# A minibinder against an Acinetobacter ankyrin repeat protein

The target was an ankyrin repeat domain-containing protein from Acinetobacter.

Target sequence: MHDASAHGRPILLEYLVNKGADINERGGVLGGNALNEAVKNQHIDIINYLLDLNIEMIIEEPEYNPLFTAIYVGNLTIVKILIFRGIDYKISYTGDYMNNMDAEAFALERREKQIASYLNSLKHKD

Starting binder sequence: SSSYLDDEDDKLAEKLADEFADEIIEKYGNQEIKPKTLRKIIKPLLKKRGIPEEKFMGYQFFMVPLLGELLEKKRKERQ

The two are predicted to dock like this:
């Protein structure tokens, strides 16, 4: 699952799912799931496939959160896909290197002005 | 302040992750290391390598999942 998603191999990925592979398996002790790898490598077709199978959108740690990964790689299209699919874009992280860091703040730190503007517009919609 | 990483930062972070994985295995063996503990281990190692503190967030964000994979791989190679 993880390697097929990382390397953009949708036929292999579908084969593994049909053989009963766990779509939510994580890479190693500290790795993300297949969705995180597909976002990291910007494989949009695989992202949509995994989301159609209701893969978990991990939000417990920022490094495994697919929205933060999409911001890190600077792909606004993937950011929009994840938000349309219902990811919580308002969650924030506080820890050793982040202080009340939500997705908009992370985009500003990454110098992703278009992504930050998009996320800001969502907060003011309501 | 900015945690922005350019292409050279990404290459260096990849190289450092491999080196840090070796150092972590040498010090901690096969002990399970949670993400919170891993972030605490990485910070002084980045400082020792002269990485500017404003870049620590970007380096840690890139390196934490990569270190998780590298630690698992390297531990298996030593069995």
């Amino acid at each position: 699952m993880h390697d097929a998603s990382a390397h953009g191999r949708p036929i292999l990925l579908e084969y593994l799912v049909n053989k009963g592979a766990d779509i939510n398996e994580r890479g190693g002790v500290l790795g993300g799931n297949a969705l995180n790898e597909a976002v990291k490598n910007q494989h949009i077709d695989i992202i949509n496939y995994l989301l159609d199978l209701n893969i978990e959108m991990i939000i417990e740690e920022p490094e495994y959160n697919p929205l933060f990964t999409a911001i890190y790689v600077g792909n606004l299209t993937i950011v929009k896909i994840l938000i349309f699919r219902g990811i919580d874009y308002k969650i924030s992280y506080t820890g050793d290197y982040m202080n009340n860091m939500d997705a908009e703040a992370f985009a500003l730190e990454r110098r992703e002005k278009q992504i930050a503007s998009y996320l800001n517009s969502l907060k003011h919609k309501d | 302040s900015s945690s922005y990483l350019d292409d050279e930062d990404d290459k260096l972070a990849e190289k450092l992750a491999d080196e840090f994985a070796d150092e972590i295995i040498e010090k901690y063996g096969n002990q399970e290391i949670k993400p919170k503990t891993l972030r605490k281990i990485i910070k002084p190692l980045l400082k020792k390598r002269g990485i500017p503190e404003e870049k620590f967030m970007g380096y840690q964000f890139f390196m934490v999942p990569l270190l998780g994979e590298l630690l698992e791989k390297k531990r298996k190679e030593r069995q």

All structures and effects described here were computed, and none was measured.

## Helix 3 and the surface around target Y72

When E69→T was made in the binder, predicted binding stayed put. E69, on helix 3, had sat near the like-charged target E37, which threonine only grazed. Any repulsion between the acids apparently cost little, and the starting binder remained the parent sequence.

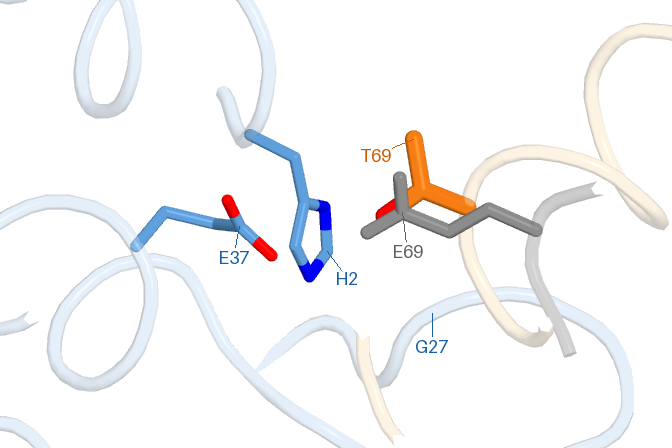
E69→T near target G27 and E37, with the old side chain gray, the new one orange and target residues blue. In every panel, a dashed line is a polar contact in that particular model; the text counts only contacts that most of the models share.

Relative to the parent sequence, G58→F strengthened the predicted association. Glycine on helix 3 had scarcely reached target Y72, whereas phenylalanine lay against target Y72, F106, E109 and R110. The ring probably filled vacant space among aromatic rings and the carbon stems of charged residues, outweighing binder M57's lost contact with target F106. The mutation was kept.

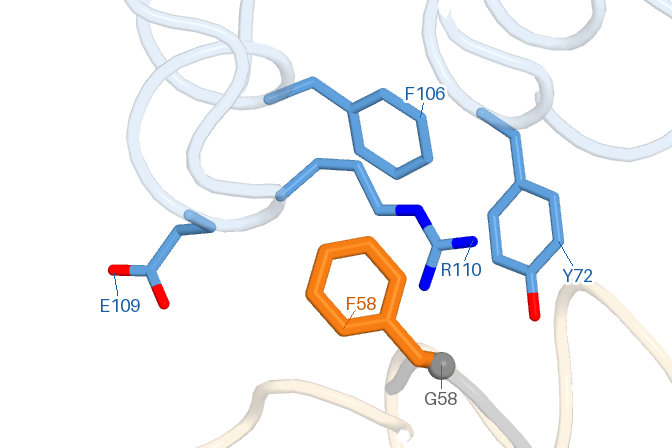
G58→F with target Y72, F106, E109 and R110.

The binder next received T37→E + F58→G + E69→K, and predicted binding declined. Position 37, on helix 2, made no lasting contact either way. K69 formed a salt bridge with target E37 but approached the positive target K40. Losing the F58 ring was the likeliest cause, given its benefit alone.

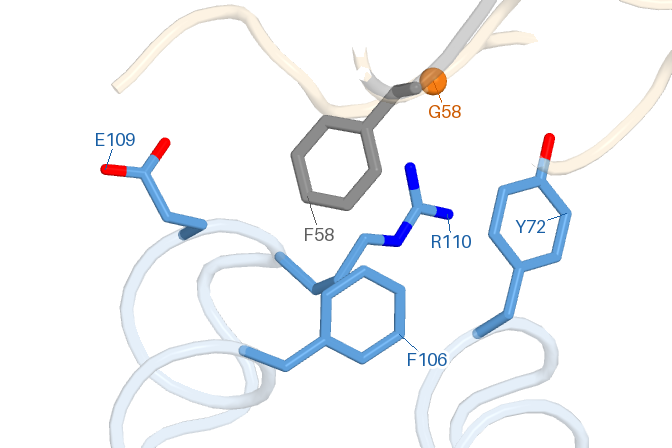
F58→G with target Y72, F106, E109 and R110.

For predicted binding, Y4→F + M57→P + F58→Y was very harmful. Y4 had rested on target R110 and R111, M57 on target Y97, M98, M101 and E109, and F58 on the adjoining patch. No reliable complex emerged to show new contacts. Proline may have distorted helix 3, but its effect was not isolated.

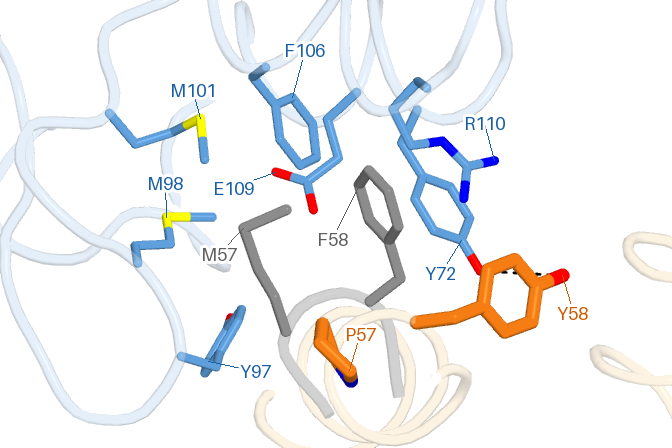
F58→Y and M57→P with target Y72, Y97, M98, M101 and F106.

## Helices 1 and 2 and neighbouring contacts

The D18→E design was predicted to preserve affinity and was not adopted. Neither acid at this helix 1 position touched the target consistently.

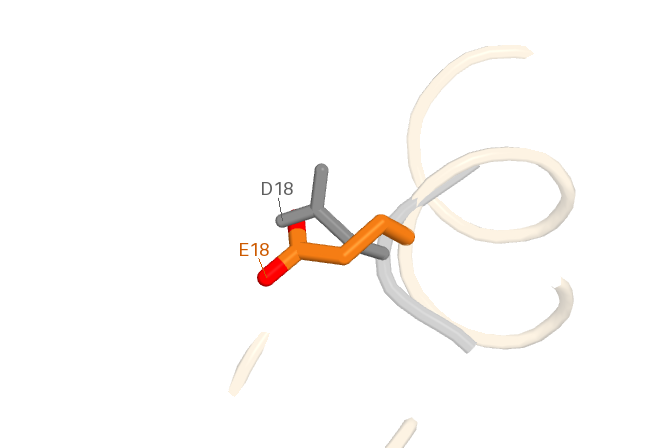
D18→E, with no target residue near enough to draw.

With R39→Q + K43→A + F61→L, predicted binding went down sharply. On helix 2, R39 had paired with target E61 and E63, and K43 had leaned on target Y97. F61, on helix 3, had nestled among target P62, E63, F68, T69, Y72 and F106. The mutant could not be placed with confidence, so lost charge and lost packing both remained possible causes.

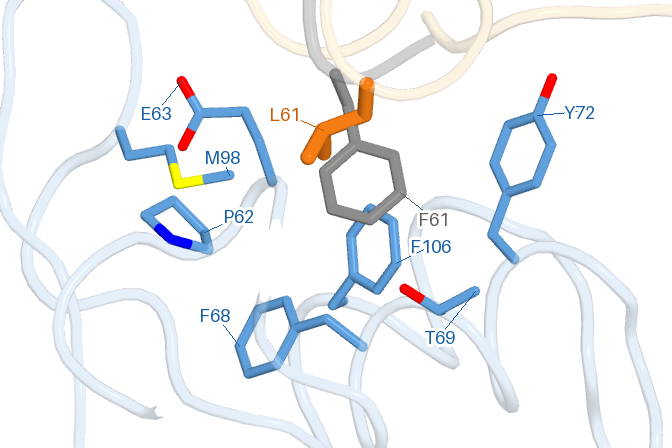
F61→L among target P62, E63, F68, T69, Y72 and F106.

Compared with the parent sequence, S3→K left the modelled association essentially unaltered. In the N-terminal loop, a hydrogen bond to target E109 gave way to packing and a salt bridge with the same residue. The exchange was apparently even, and serine stayed.

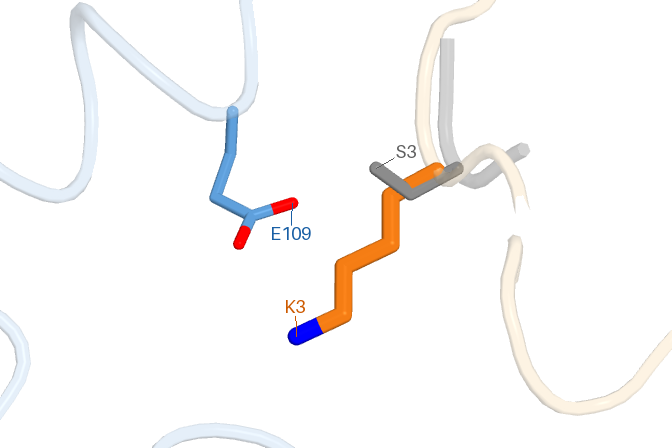
S3→K beside target E109.

## The rim at target Y72

Helix 3 was given F62→K, with no appreciable change in predicted binding. Phenylalanine had lain against target Y72, while lysine hardly met it, suggesting that this contact contributed little. The parent sequence stood.

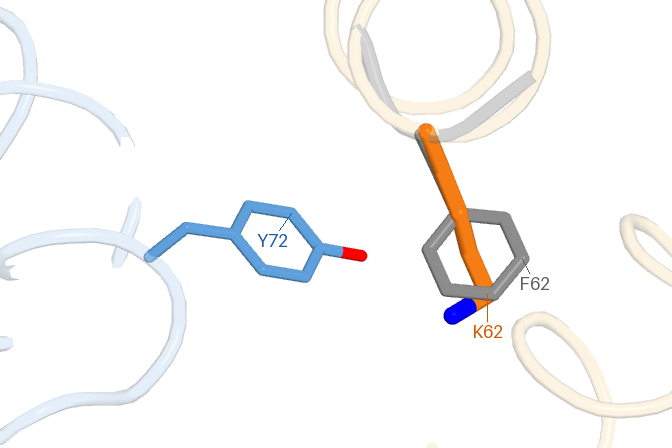
F62→K beside target Y72.

For computed binding, D10→E was beneficial. Aspartate on helix 1 had hydrogen-bonded to target Y72. Glutamate preserved that bond, packed against the tyrosine and added a salt bridge to target R110, presumably thanks to the reach of its extra methylene. E10 was carried forward.

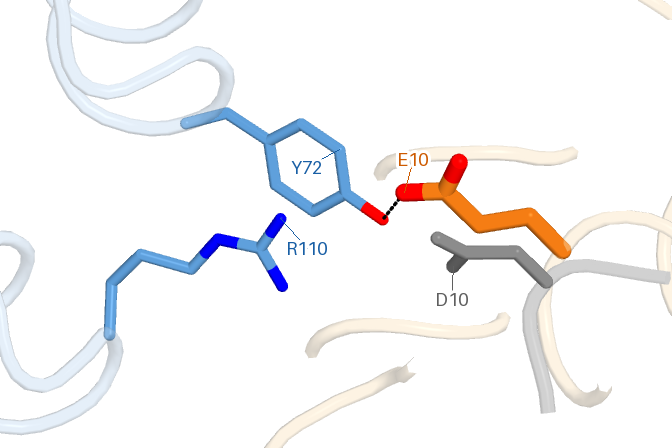
D10→E with target Y72 and R110.

## The acidic patch at target E61 and E63

The V64→R design was classed as lowering predicted affinity. Valine on helix 3 had rested against target E63, and arginine kept that contact while forming salt bridges to target E61 and E63. A hydrogen bond to target R111 also shifted from binder S2 to the S1 backbone. These contacts did not explain the decline, though desolvating arginine near acids already paired with binder R39 may have been costly.

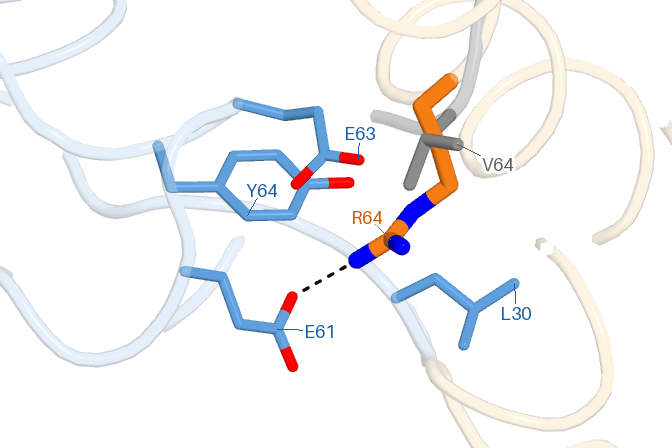
V64→R with target L30, E61, E63 and Y64.

When R39→K + M57→Q + Q60→K was introduced, predicted binding fell steeply. K39 still bridged both target acids, and binder K43 gained a salt bridge to target D96. However, Q57 lost methionine's contacts with target M101 and E109, and K60 only brushed target Y97, where glutamine had packed. Poorer packing along helix 3 was plausibly responsible, but no mutation could be singled out.

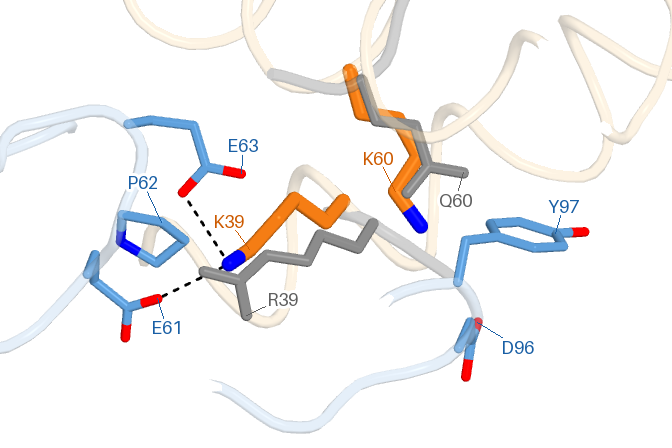
R39→K and Q60→K with target E61, E63, D96 and Y97.

Relative to the parent sequence, R39→Q alone weakened the predicted association. Salt bridges to target E61 and E63 and packing against target Y97 were replaced by a hydrogen bond to E63. Binder K43 and F56 picked up contacts with Y97, but the acidic patch seemed to prefer a positive partner at position 39.

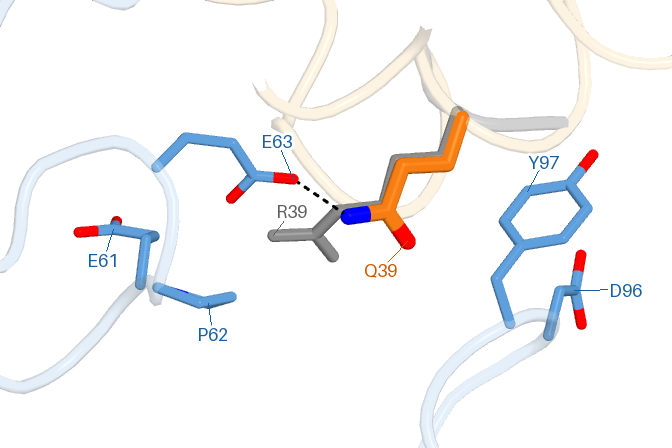
R39→Q with target E61, E63 and Y97.

The next change was P35→V + T37→E + F62→L, and the predicted outcome was an improvement. V35, on helix 2, touched target L30 and E61 as proline had, L62 still met target Y72, and binder E37 found no steady partner. Binder Q60 gained a hydrogen bond to target E63. Such similar contacts left the source of the gain unclear, and all three mutations entered the parent sequence.

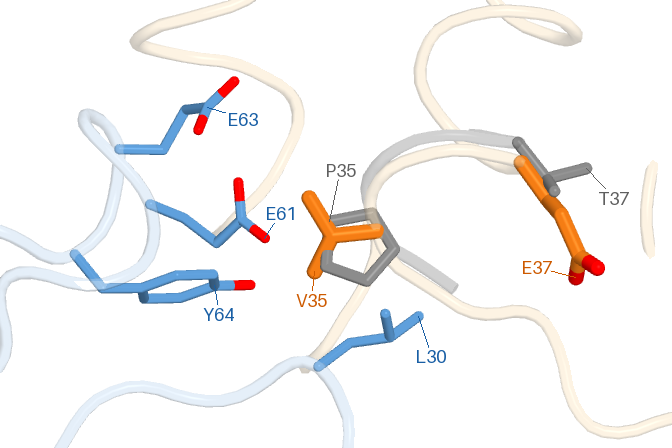
P35→V and T37→E with target L30, E61, E63 and Y64.

## The binder's loops

For predicted binding, Y4→N was inconsequential. Tyrosine's packing against target R110 and R111 was traded for hydrogen bonds and packing with R110 alone, and binder Q60 lost its bond to target E63. Polar contacts apparently served about as well as the ring, and Y4 was retained.

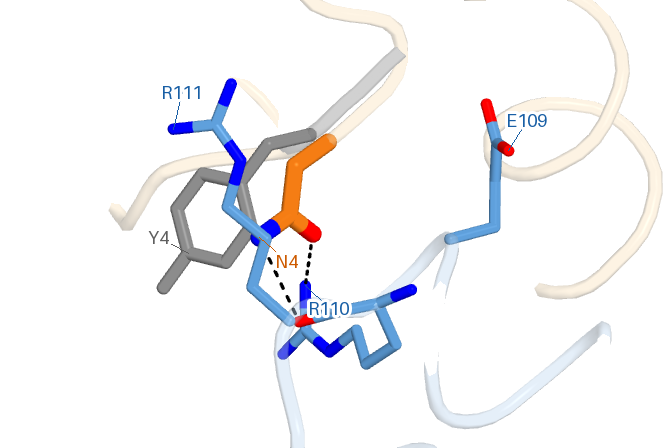
Y4→N with target E109, R110 and R111.

The K34→E design was computed to be affinity-preserving and was not taken up. Either loop residue merely skimmed target L30, which probably explained why reversing the charge mattered so little.

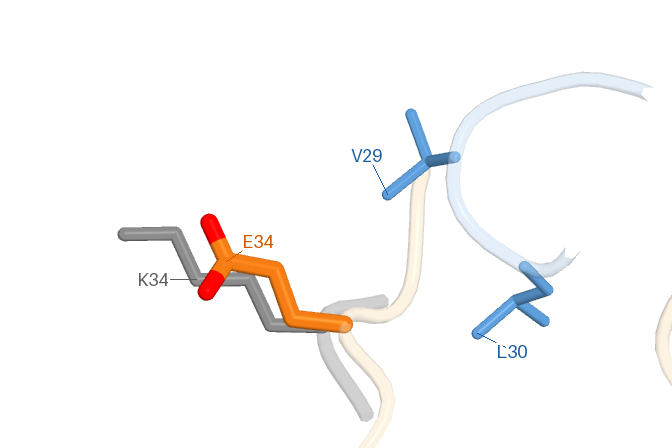
K34→E near target V29 and L30.

## The aromatic surface around target F106

With D9→E + F58→G + E69→K in the binder, predicted binding dropped greatly. Position 9 had no stable contact before or after, and K69 again met both target E37 and K40. The F58 packing vanished, and binder E10 lost its packing against target Y72 and its salt bridge to target R110. The ring may therefore have supported its neighbour's contacts as well.

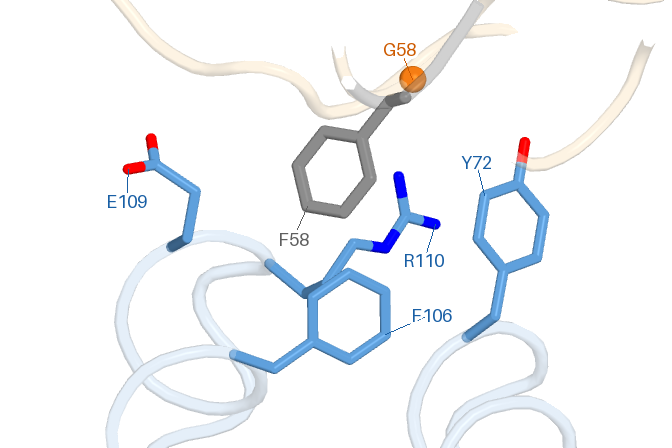
F58→G with target Y72, F106, E109 and R110.

Against the parent sequence, S2→F + E10→W + M57→I greatly weakened the modelled association. F2 gained contact with target R111, but binder residues 3 to 5 lost contacts with target E109 and R110. W10 lay against target K40 and Y72 without glutamate's hydrogen bond or salt bridge, and the branched I57 no longer reached target M101 or E109. Any of these losses could have contributed.

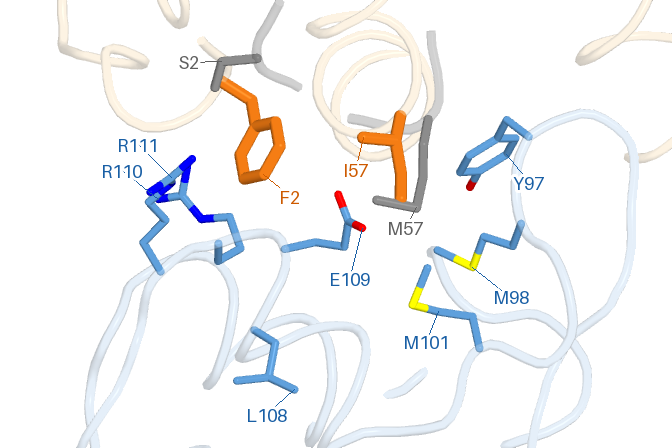
M57→I and S2→F with target Y97, M98, M101, E109 and R111.

The binder was then given F61→W, and predicted binding was about unchanged. Tryptophan touched the same target residues as phenylalanine and added a hydrogen bond to the backbone of target P62. Helix 2 gained some packing, but binder R39, M57 and Q60 lost interactions with target E61, M101 and E63, respectively. Gains and losses may have cancelled, and F61 stayed.

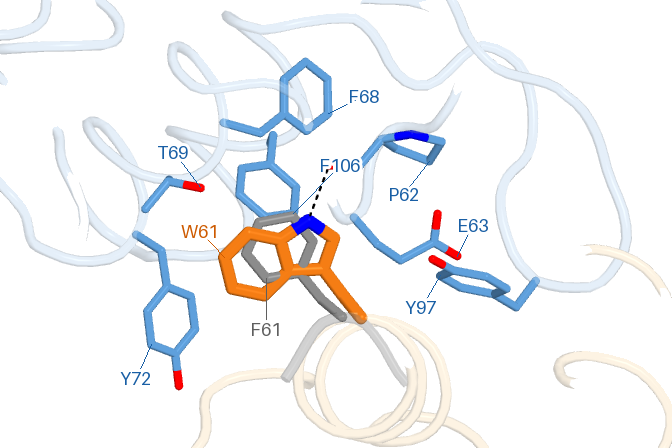
F61→W among target P62, E63, F68, T69, Y72 and F106.

## The interface as a whole

The best design carried D10→E + P35→V + T37→E + G58→F + F62→L. It had a confidently modelled interface and was predicted to bind far better than the starting binder.

Final sequence: SSSYLDDEDEKLAEKLADEFADEIIEKYGNQEIKVKELRKIIKPLLKKRGIPEEKFMFYQFLMVPLLGELLEKKRKERQ

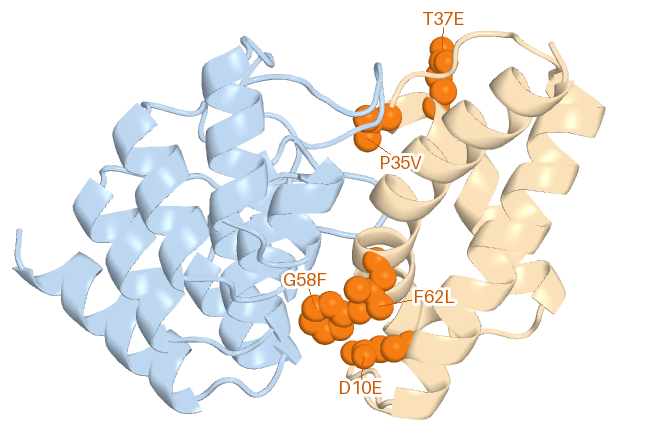
The final complex, with the target pale blue, the binder pale orange and side chains that differ from the start as orange spheres.

The predictions favored a nonpolar core on binder helix 3. Phenylalanine suited position 58, against target Y72 and F106, and either phenylalanine or tryptophan suited 61. Methionine at 57 spanned target Y97, M98 and M101, and every design replacing it fared far worse, although each carried other mutations too.

Around that core, they favored charged side chains that reached their partners: glutamate at binder position 10 for target Y72 and R110, and arginine at 39 for target E61 and E63. Binder V35, E37 and L62 were supported only as a group, while positions 3, 4, 18, 34, 62 and 69 tolerated the single mutations tried.

The predictions argued against glycine at binder position 58, glutamine at 39 and arginine in place of valine at 64, where even added salt bridges to the acidic patch came with weaker computed binding.